**Redesigning an antibody Fv against an archaeal autoantigen 1 homologue**

The target is the Sjogren's syndrome/scleroderma autoantigen 1 protein from Thermoprotei, and the sequence used here may be only one domain of it. The binder is an antibody Fv, made of a heavy-chain variable domain (HC) and a light-chain variable domain (LC). Everything reported, structures and rankings alike, was computed by a model that judges interfaces; nothing was measured at the bench.

Target sequence: MKDETLVKKMAELLKSGATMLDKTCPVCNTPLFRLKNDDVVCPKCNSRVYIVSSEEEESRVFSSLAISNLEKTIATKINDLDNRLQRTSDLDELKLLTMILLGLLDALDKIRKLTK

Starting Fv: VH: EVQLQESGPSLVKPSQTLSLTCSVTGDSMTYNAWSWIRKFPGNKLEYMGYIFDEEYTNYHPSLKSRISITRDTSKNQYYLQLNSVTTEDTATYYCASHSGSVWGAGTTVTVSS VL: DIVLTQSPATLSVTPGDSVSLSCRASQSVSRRLHWYQQKSHESPRLLIKYASTRASGIPSRFSGSGSGTDFTLSINSVETEDFGMYFCQQLYDHPYTFGGGTKLEIK

Predicted structure:
């Protein structure tokens, strides 16, 4: 049974000049649409999707919701790490926590560059 | 894997209606858009239009008065009708996915008396 | 209608040469430009999407560049299976339009 509400949303996107892509939403498998401003959206999730092309010709797609959730998770882990850094006097633990912190900051930087 | 195949007559007389069928295998018609494109003698390509569901079609303005694109989801087919053809409609007709990633093999239609 | 002008009309090369094909739009089409290859007796084959993204299965010797009105398809080290017609298509405004094509032929 086709979802008539989704069909109407997709038709409105086409009428507005959006182009239907070959790629589908990683969450719900609905065809993605590229808007005239080059944003890519999922009409079912009502979310922006990011397409990342590699030199290996494979494009990867990421839901903006999933990326936002990951950014929040990383921020939470950084706060947890800060609390442990304040309490530790063990040099081996301090070294490990510092290495983890650098990795989390690098991940956060990559996420923010992806979403710009 | 999605495949498209055109079928229909190879010869149509002027003033008649050109009717072509595109059979789609390997994907559902629902939530997809499907195009008709033609190639004239001399390697000129023209995007004729596309269909997305029964609620939305988009046609080339020069064809709008005589073109109809329809579909039948139970047969997994979509159709081209071009009314009142002239010799200038002689071309190879292609069905294709809206994105252009999949094309049929093409069918050559000649309009002559 | 947006007119796409492809140049040159014919390009004669030897296998191993690197070449560039031009597509110029009569107005900005942003990055909404695709490139197709069509060999004799075959249907068009999508090469490049949205100016610069290779379609699935397309060899890395094909690349696209440009935005706005000027676009280039580059073929690095032409192979014998690359000879044929090349078309650009804009998807910015309806009606979508194609260029007149460039024939890539063996010298």

Residues are numbered sequentially along each chain, not by an antibody scheme. The site combined a helical face (Leu6, Val7, Met10, Ala11, Leu14, Lys15), a strand region around Arg34, Leu35 and Asp38, and loops that included Lys2, Asp3, Thr19, Asp22, Lys36 and the acidic run Glu55 to Glu57. In the starting model the HC covered the helix, with HC Phe52 packed among Val7, Met10, Ala11, Leu14 and Met20, while the LC lay over the strands and neighbouring loops. Each variant below was compared with the best design so far, the incumbent.

1. The first substitution was HC Tyr31→Lys, in CDR-H1. Tyr31 packed against target Lys2, Leu6, Val7, Met10 and Pro31, and its side chain hydrogen-bonded to the backbone of Asp3. The variant scored below the starting design, which remained the incumbent. The model could not place the new side chain reliably. A likely reason is that lysine gave up the aromatic ring and brought a positive charge towards target Lys2.

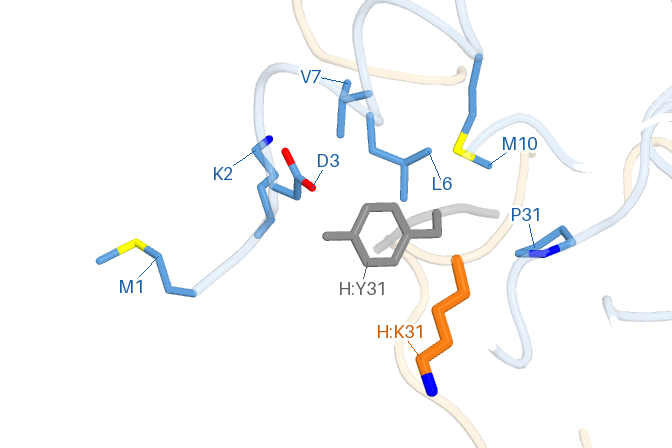
HC Tyr31→Lys laid onto the earlier design's pose, with target Lys2, Asp3, Leu6, Val7 and Met10 among the residues drawn; old side chain gray, new one orange, target residues blue. These views use one predicted model apiece and draw its polar contacts as dashes; the discussion ignores those that don't recur across predictions.

2. Next came LC Leu91→Thr, in CDR-L3, where the leucine made only slight contact with target Thr19. Predicted affinity decreased greatly, and the starting design was kept. Threonine had no dependable position in the model. So small a contact does not account for so large a drop, and the cause stays open.

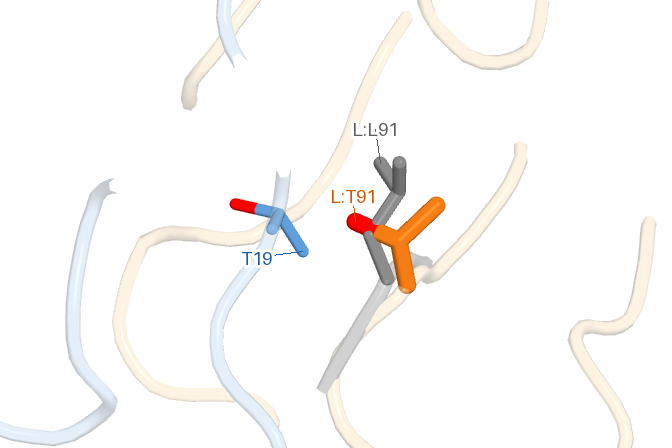
Close-up of LC Leu91→Thr beside target Thr19.

3. This variant combined HC Asn32→Thr/HC Tyr56→Arg/LC Tyr50→Arg. Asn32 grazed target Met20, Tyr56 packed on Leu14 and Lys15, and LC Tyr50 packed on Leu21 and Arg34. It scored far below the incumbent, which was unchanged. None of the three new side chains was placed with confidence. Both arginines would have put positive charge near a basic target residue, which may have hurt, but the loss cannot be divided among the substitutions.

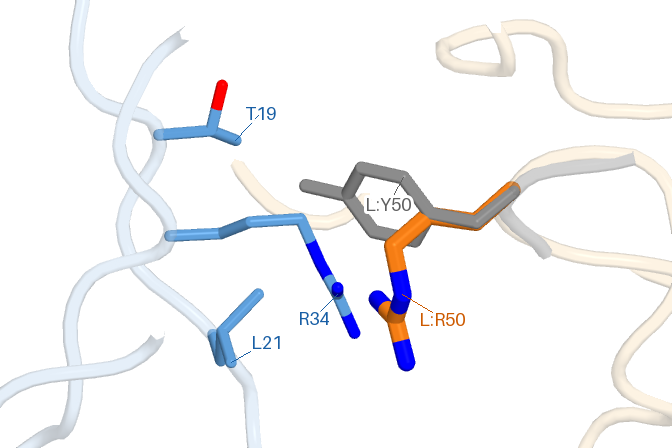
LC Tyr50→Arg laid onto the earlier design's pose, with target Thr19, Leu21 and Arg34.

4. LC Leu91 was changed again, this time Leu91→Pro, with the same slight contact to target Thr19 at stake. The variant fell far below the starting design, which stayed in place. Proline, too, could not be positioned reliably, and once more the direct contacts do not explain the size of the effect.

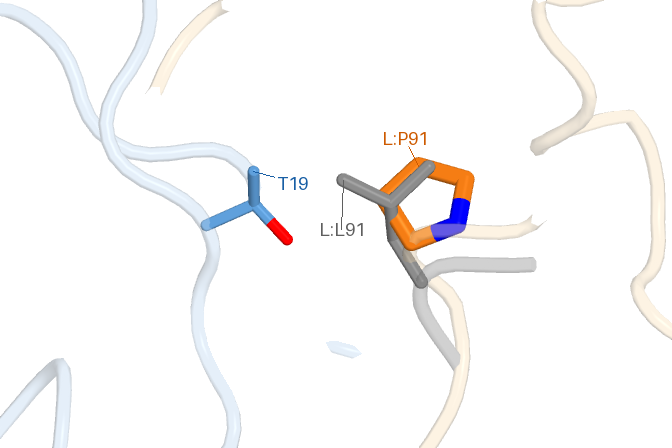
Close-up of LC Leu91→Pro beside target Thr19.

5. HC Asn32→Gly/HC Asp53→Tyr/LC Leu91→Glu followed. Asn32 and LC Leu91 made light contact with target Met20 and Thr19 respectively, and HC Asp53 packed on Val7. Predicted affinity decreased, so the starting design carried on. The new residues kept those neighbours, with Glu91 packing more fully on Thr19. Elsewhere, HC Tyr31 lost its hydrogen bond to the Asp3 backbone and its packing on Leu6, and HC Glu54 lost its salt bridge with Lys2. Removing the negative charge of Asp53 near Lys2 may have contributed, though the three changes were not separated.

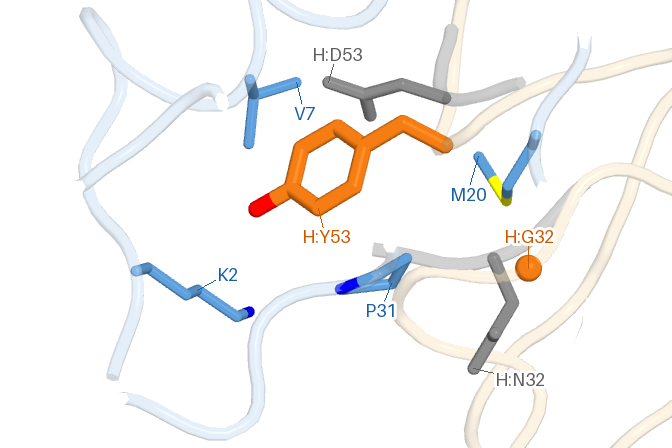
Close-up of HC Asp53→Tyr and HC Asn32→Gly, with target Lys2, Val7, Met20 and Pro31.

6. The next set was HC Ser99→Gly/LC Arg54→Tyr/LC Asp93→Lys. Ser99 hydrogen-bonded to target Asp22, LC Arg54 lightly touched Glu55, and LC Asp93 formed a salt bridge with Lys36. The result was far below the incumbent, still the starting design. All three replacements lacked a trustworthy position. Lysine at LC 93 would face target Lys36 with like charge, a plausible penalty, but the variant does not show which change mattered most.

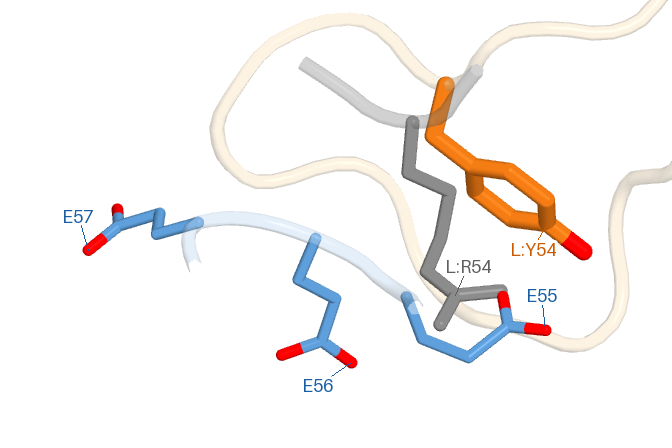
Close-up of LC Arg54→Tyr, with target Glu55, Glu56 and Glu57.

7. HC Ser99→Val tested that CDR-H3 position alone, replacing the serine that hydrogen-bonded to target Asp22. The score was essentially level with the starting design, which was retained. Valine only skimmed Thr19 and Met20, and HC Tyr31 lost its packing on Lys2. New hydrogen bonds appeared from LC Ser30 to Asp38 and from LC Thr53 to Ser53, and these may have offset the lost polar contact.

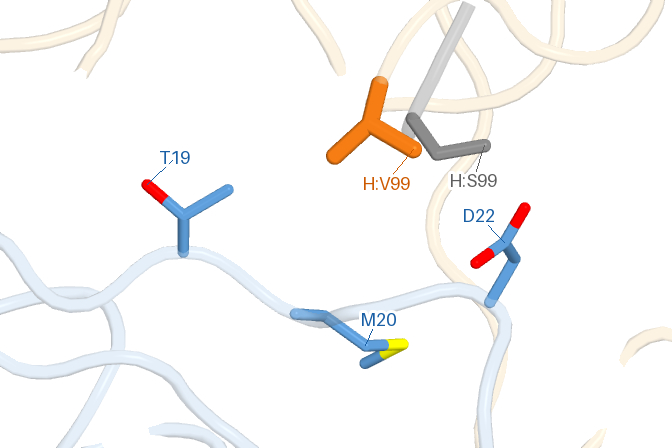
Close-up of HC Ser99→Val, with target Thr19, Met20 and Asp22.

8. LC Tyr50→Phe removed a single hydroxyl from CDR-L2, on a ring that packed against target Leu21 and Arg34. The variant scored above the starting design and became the new incumbent. Phenylalanine kept both neighbours and added Thr19, while HC Tyr31 lost its contact with Pro31. Since the tyrosine hydroxyl had no recorded hydrogen bond to the target, a less polar ring probably suited this packing better.

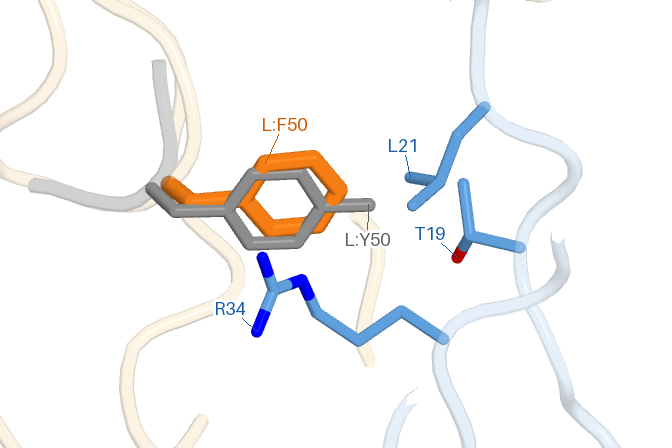
Close-up of LC Tyr50→Phe, with target Thr19, Leu21 and Arg34.

9. On the Phe50 design, HC Glu55→Trp replaced a CDR-H2 residue that only brushed target Val7 and Lys8. Predicted affinity dropped sharply, and the Phe50 design remained the incumbent. The tryptophan could not be placed with confidence. Its bulk may have been hard to accommodate, but the modest contacts of Glu55 do not explain so large a loss.

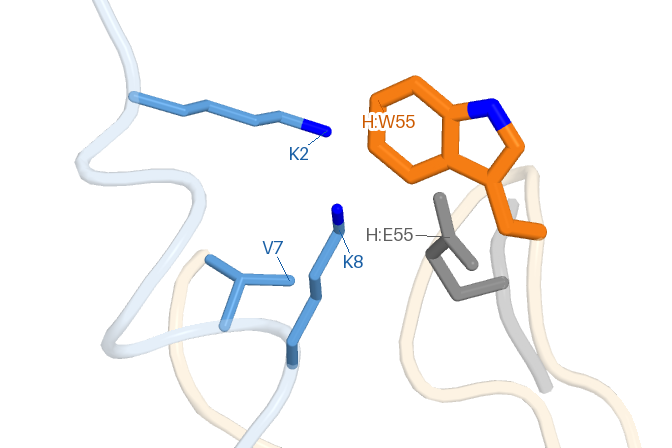
Close-up of HC Glu55→Trp, with target Lys2, Val7 and Lys8.

10. HC Ala33→Val enlarged a small CDR-H1 residue that lightly touched target Met20. It made no real difference to the score, so the incumbent kept Ala33. Valine packed on both Leu14 and Met20. The extra nonpolar contact fits this greasy patch, yet by itself it brought no predicted gain.

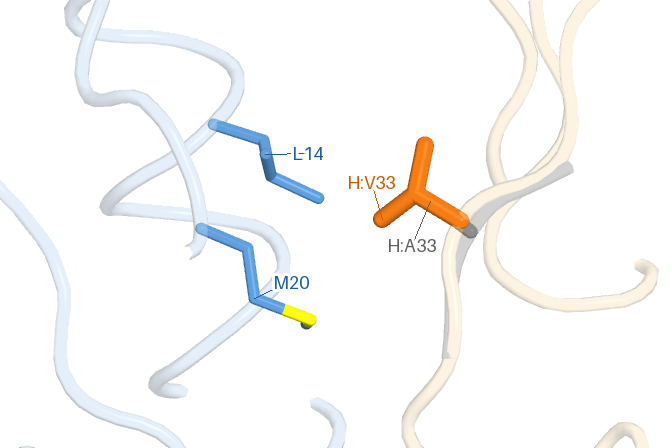
Close-up of HC Ala33→Val, with target Leu14 and Met20.

11. The same valine returned in HC Ala33→Val/HC His98→Gly/LC Tyr92→Trp. HC His98 made faint contact with target Leu14 and Met20, while LC Tyr92 packed on Lys36 and hydrogen-bonded to it through its backbone. This variant scored above the Phe50 design and replaced it as the incumbent. Val33 again packed on Leu14 and Met20, Gly98 had no steady target contact, and Trp92 kept both interactions with Lys36; LC Thr53 lost its packing on Glu56. Because Val33 alone had been neutral, the gain probably needed His98→Gly, Tyr92→Trp or the combination, but nothing isolates which.

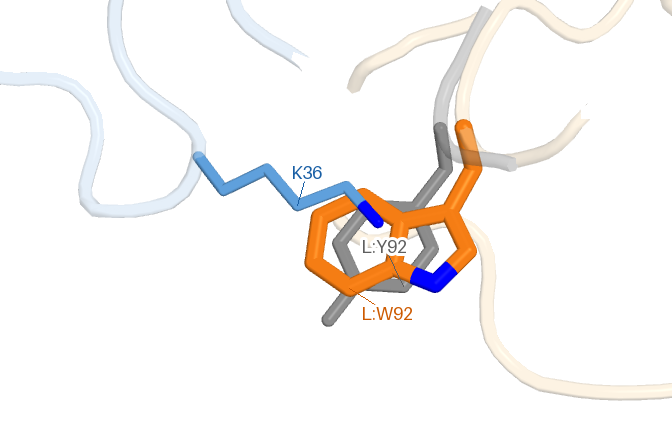
Close-up of LC Tyr92→Trp beside target Lys36.

12. HC Asp53→Ser altered CDR-H2 in the new incumbent, where the aspartate formed a salt bridge with target Lys2 and packed on Val7. The variant scored below the incumbent, which was kept. Serine only grazed Val7. HC Glu54 also lost its salt bridge with Lys2, and HC Tyr31 lost its packing there, exchanging its hydrogen bond to the Asp3 backbone for one to Asp3 itself. The loss of negative charge opposite Lys2 is the likeliest reason.

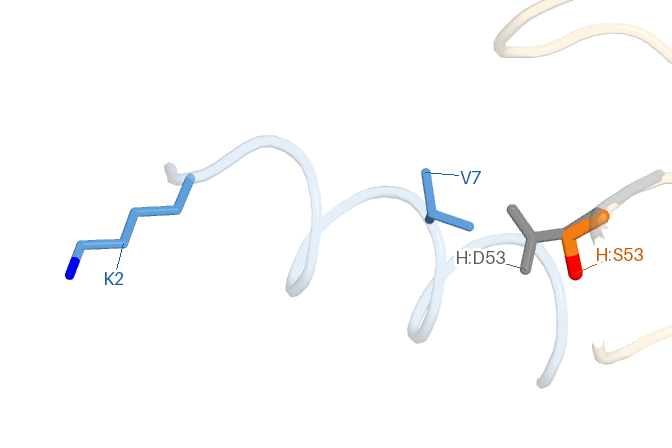
Close-up of HC Asp53→Ser, with target Lys2 and Val7.

13. LC Arg32→Tyr replaced a CDR-L1 side chain that hydrogen-bonded to the backbone of target Gly17, Arg34 and Leu35, and also to Thr19. The variant scored far below the incumbent, which stood. The model gave tyrosine no dependable position. Tyrosine is unlikely to replace the several hydrogen bonds that arginine made here.

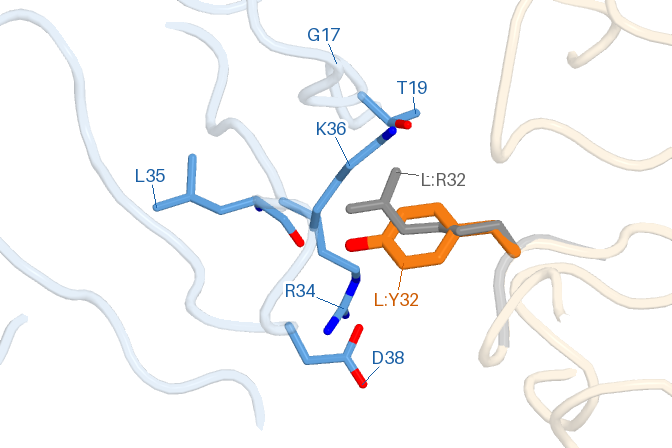
LC Arg32→Tyr laid onto the earlier design's pose, with target Gly17, Thr19, Arg34, Leu35, Lys36 and Asp38.

14. HC Tyr56→Ala/LC Lys49→Tyr/LC Arg54→Tyr changed three contacting residues. HC Tyr56 packed on target Ala11, Leu14 and Lys15, and its side chain hydrogen-bonded to the Lys15 backbone. LC Lys49 formed salt bridges with Asp22 and Glu56. LC Arg54 packed on Glu55 and paired with it in a salt bridge, and its backbone hydrogen-bonded to the backbones of Ser54 and Glu56. Predicted affinity decreased greatly, leaving the incumbent as it was. No replacement was confidently placed. Losing two positive charges beside acidic residues probably hurt, though the share of each substitution is unknown.

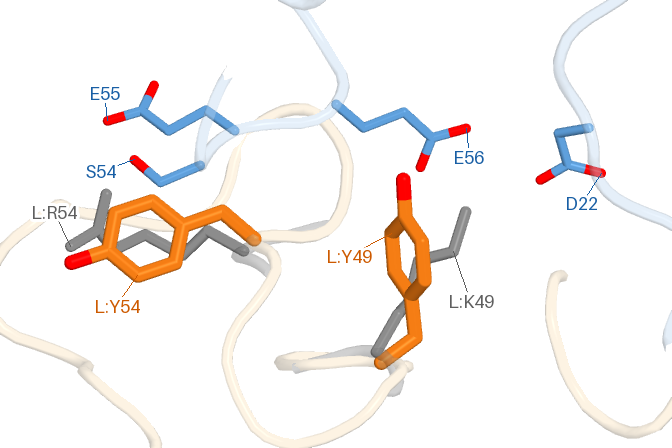
LC Arg54→Tyr and LC Lys49→Tyr laid onto the earlier design's pose, with target Asp22, Ser54, Glu55 and Glu56.

15. LC Arg32→Asn/LC Phe50→Tyr/LC Trp92→Tyr came next. Arg32 held its hydrogen bonds to Thr19 and the backbone of Gly17, Arg34 and Leu35; Phe50 packed on Thr19, Leu21 and Arg34; Trp92 packed on Lys36 and hydrogen-bonded to it through its backbone. The variant landed far below the incumbent, which was retained. Asn32 made only marginal contact with Thr19, Arg34 and Asp38, Tyr50 lost Thr19, and Tyr92 kept its packing but not the backbone hydrogen bond. HC Ser99 and HC Ser101 lost their hydrogen bonds to Asp22, and HC Tyr56 its packing on Ala11. New hydrogen bonds from LC Ser30 to Asp38 and from the LC Leu91 backbone to Thr19 did not compensate. The shorter, uncharged Asn32 is a likely contributor, but the changes were not tested apart.

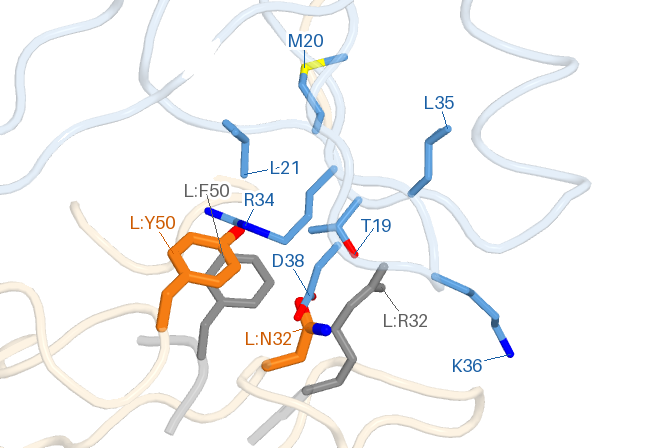
Close-up of LC Arg32→Asn and LC Phe50→Tyr, with target Thr19, Leu21, Arg34, Leu35 and Asp38 among the residues drawn.

16. HC Ser101→Arg changed a CDR-H3 serine that hydrogen-bonded to target Asp22. The score matched the incumbent's closely, and the incumbent was not replaced. Arginine packed on Asp22 and formed a salt bridge with it, but HC Ser99 lost its hydrogen bond to the same residue. The two effects may have cancelled.

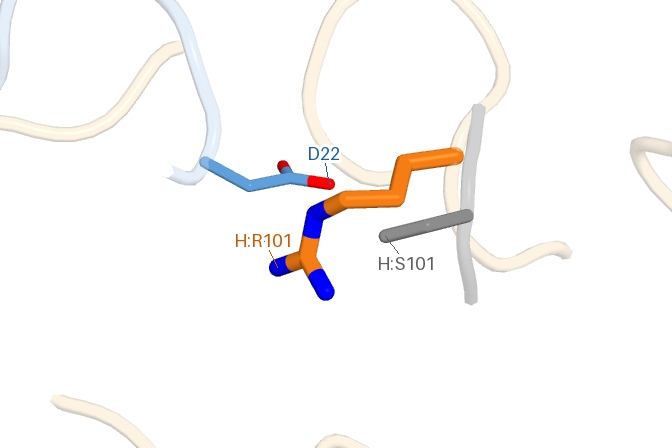
Close-up of HC Ser101→Arg beside target Asp22.

The best design overall was therefore the variant from paragraph 11, carrying HC Ala33→Val/HC His98→Gly and LC Tyr50→Phe/LC Tyr92→Trp. It scored far above the starting Fv, and its modelled interface was moderately confident.

Final Fv: VH: EVQLQESGPSLVKPSQTLSLTCSVTGDSMTYNVWSWIRKFPGNKLEYMGYIFDEEYTNYHPSLKSRISITRDTSKNQYYLQLNSVTTEDTATYYCASGSGSVWGAGTTVTVSS VL: DIVLTQSPATLSVTPGDSVSLSCRASQSVSRRLHWYQQKSHESPRLLIKFASTRASGIPSRFSGSGSGTDFTLSINSVETEDFGMYFCQQLWDHPYTFGGGTKLEIK

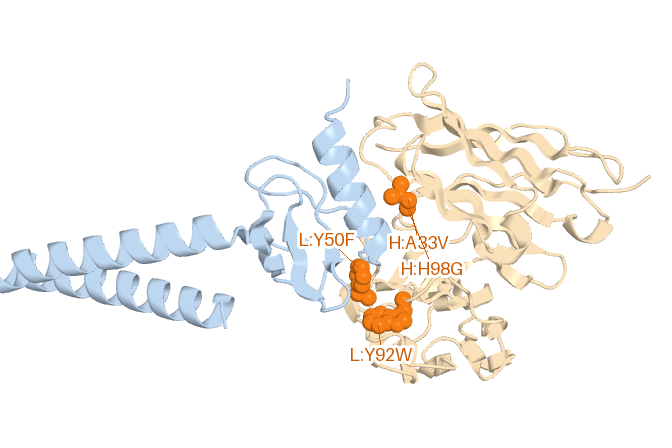
The whole final complex, target pale blue and binder pale orange, with the side chains that differ from the start as orange spheres.

**What this target wants from a binder**

On the helical face, the predictions favor aromatic and nonpolar side chains. HC Tyr31 should stay aromatic with its polar group, since lysine scored lower. HC Phe52 sits at the centre of this contact, although it was never varied. Valine at HC 33 is tolerated and packs well, but was neutral alone. Next to target Lys2, the predictions favor acidic residues at HC 53 and 54: serine at 53 scored lower, and tyrosine did so within a combination, while 54 itself was not changed.

On the light chain, Arg32 looks hard to replace, and Phe50 is preferred to tyrosine. An aromatic residue at LC 92 suits Lys36, with tryptophan part of the best set though not proven alone. Asp93 complements Lys36, and Lys49 and Arg54 complement the acidic residues around Asp22 and Glu55; keeping those charges seems prudent, although each was changed only in combination.

The predictions advise against positive charge facing Lys2 or Lys36, and against tryptophan at HC 55. LC Leu91 is also best left alone, for reasons its contacts do not reveal. HC Ser99 and HC Ser101 are more forgiving: valine at the first and arginine at the second each left the score about where it was.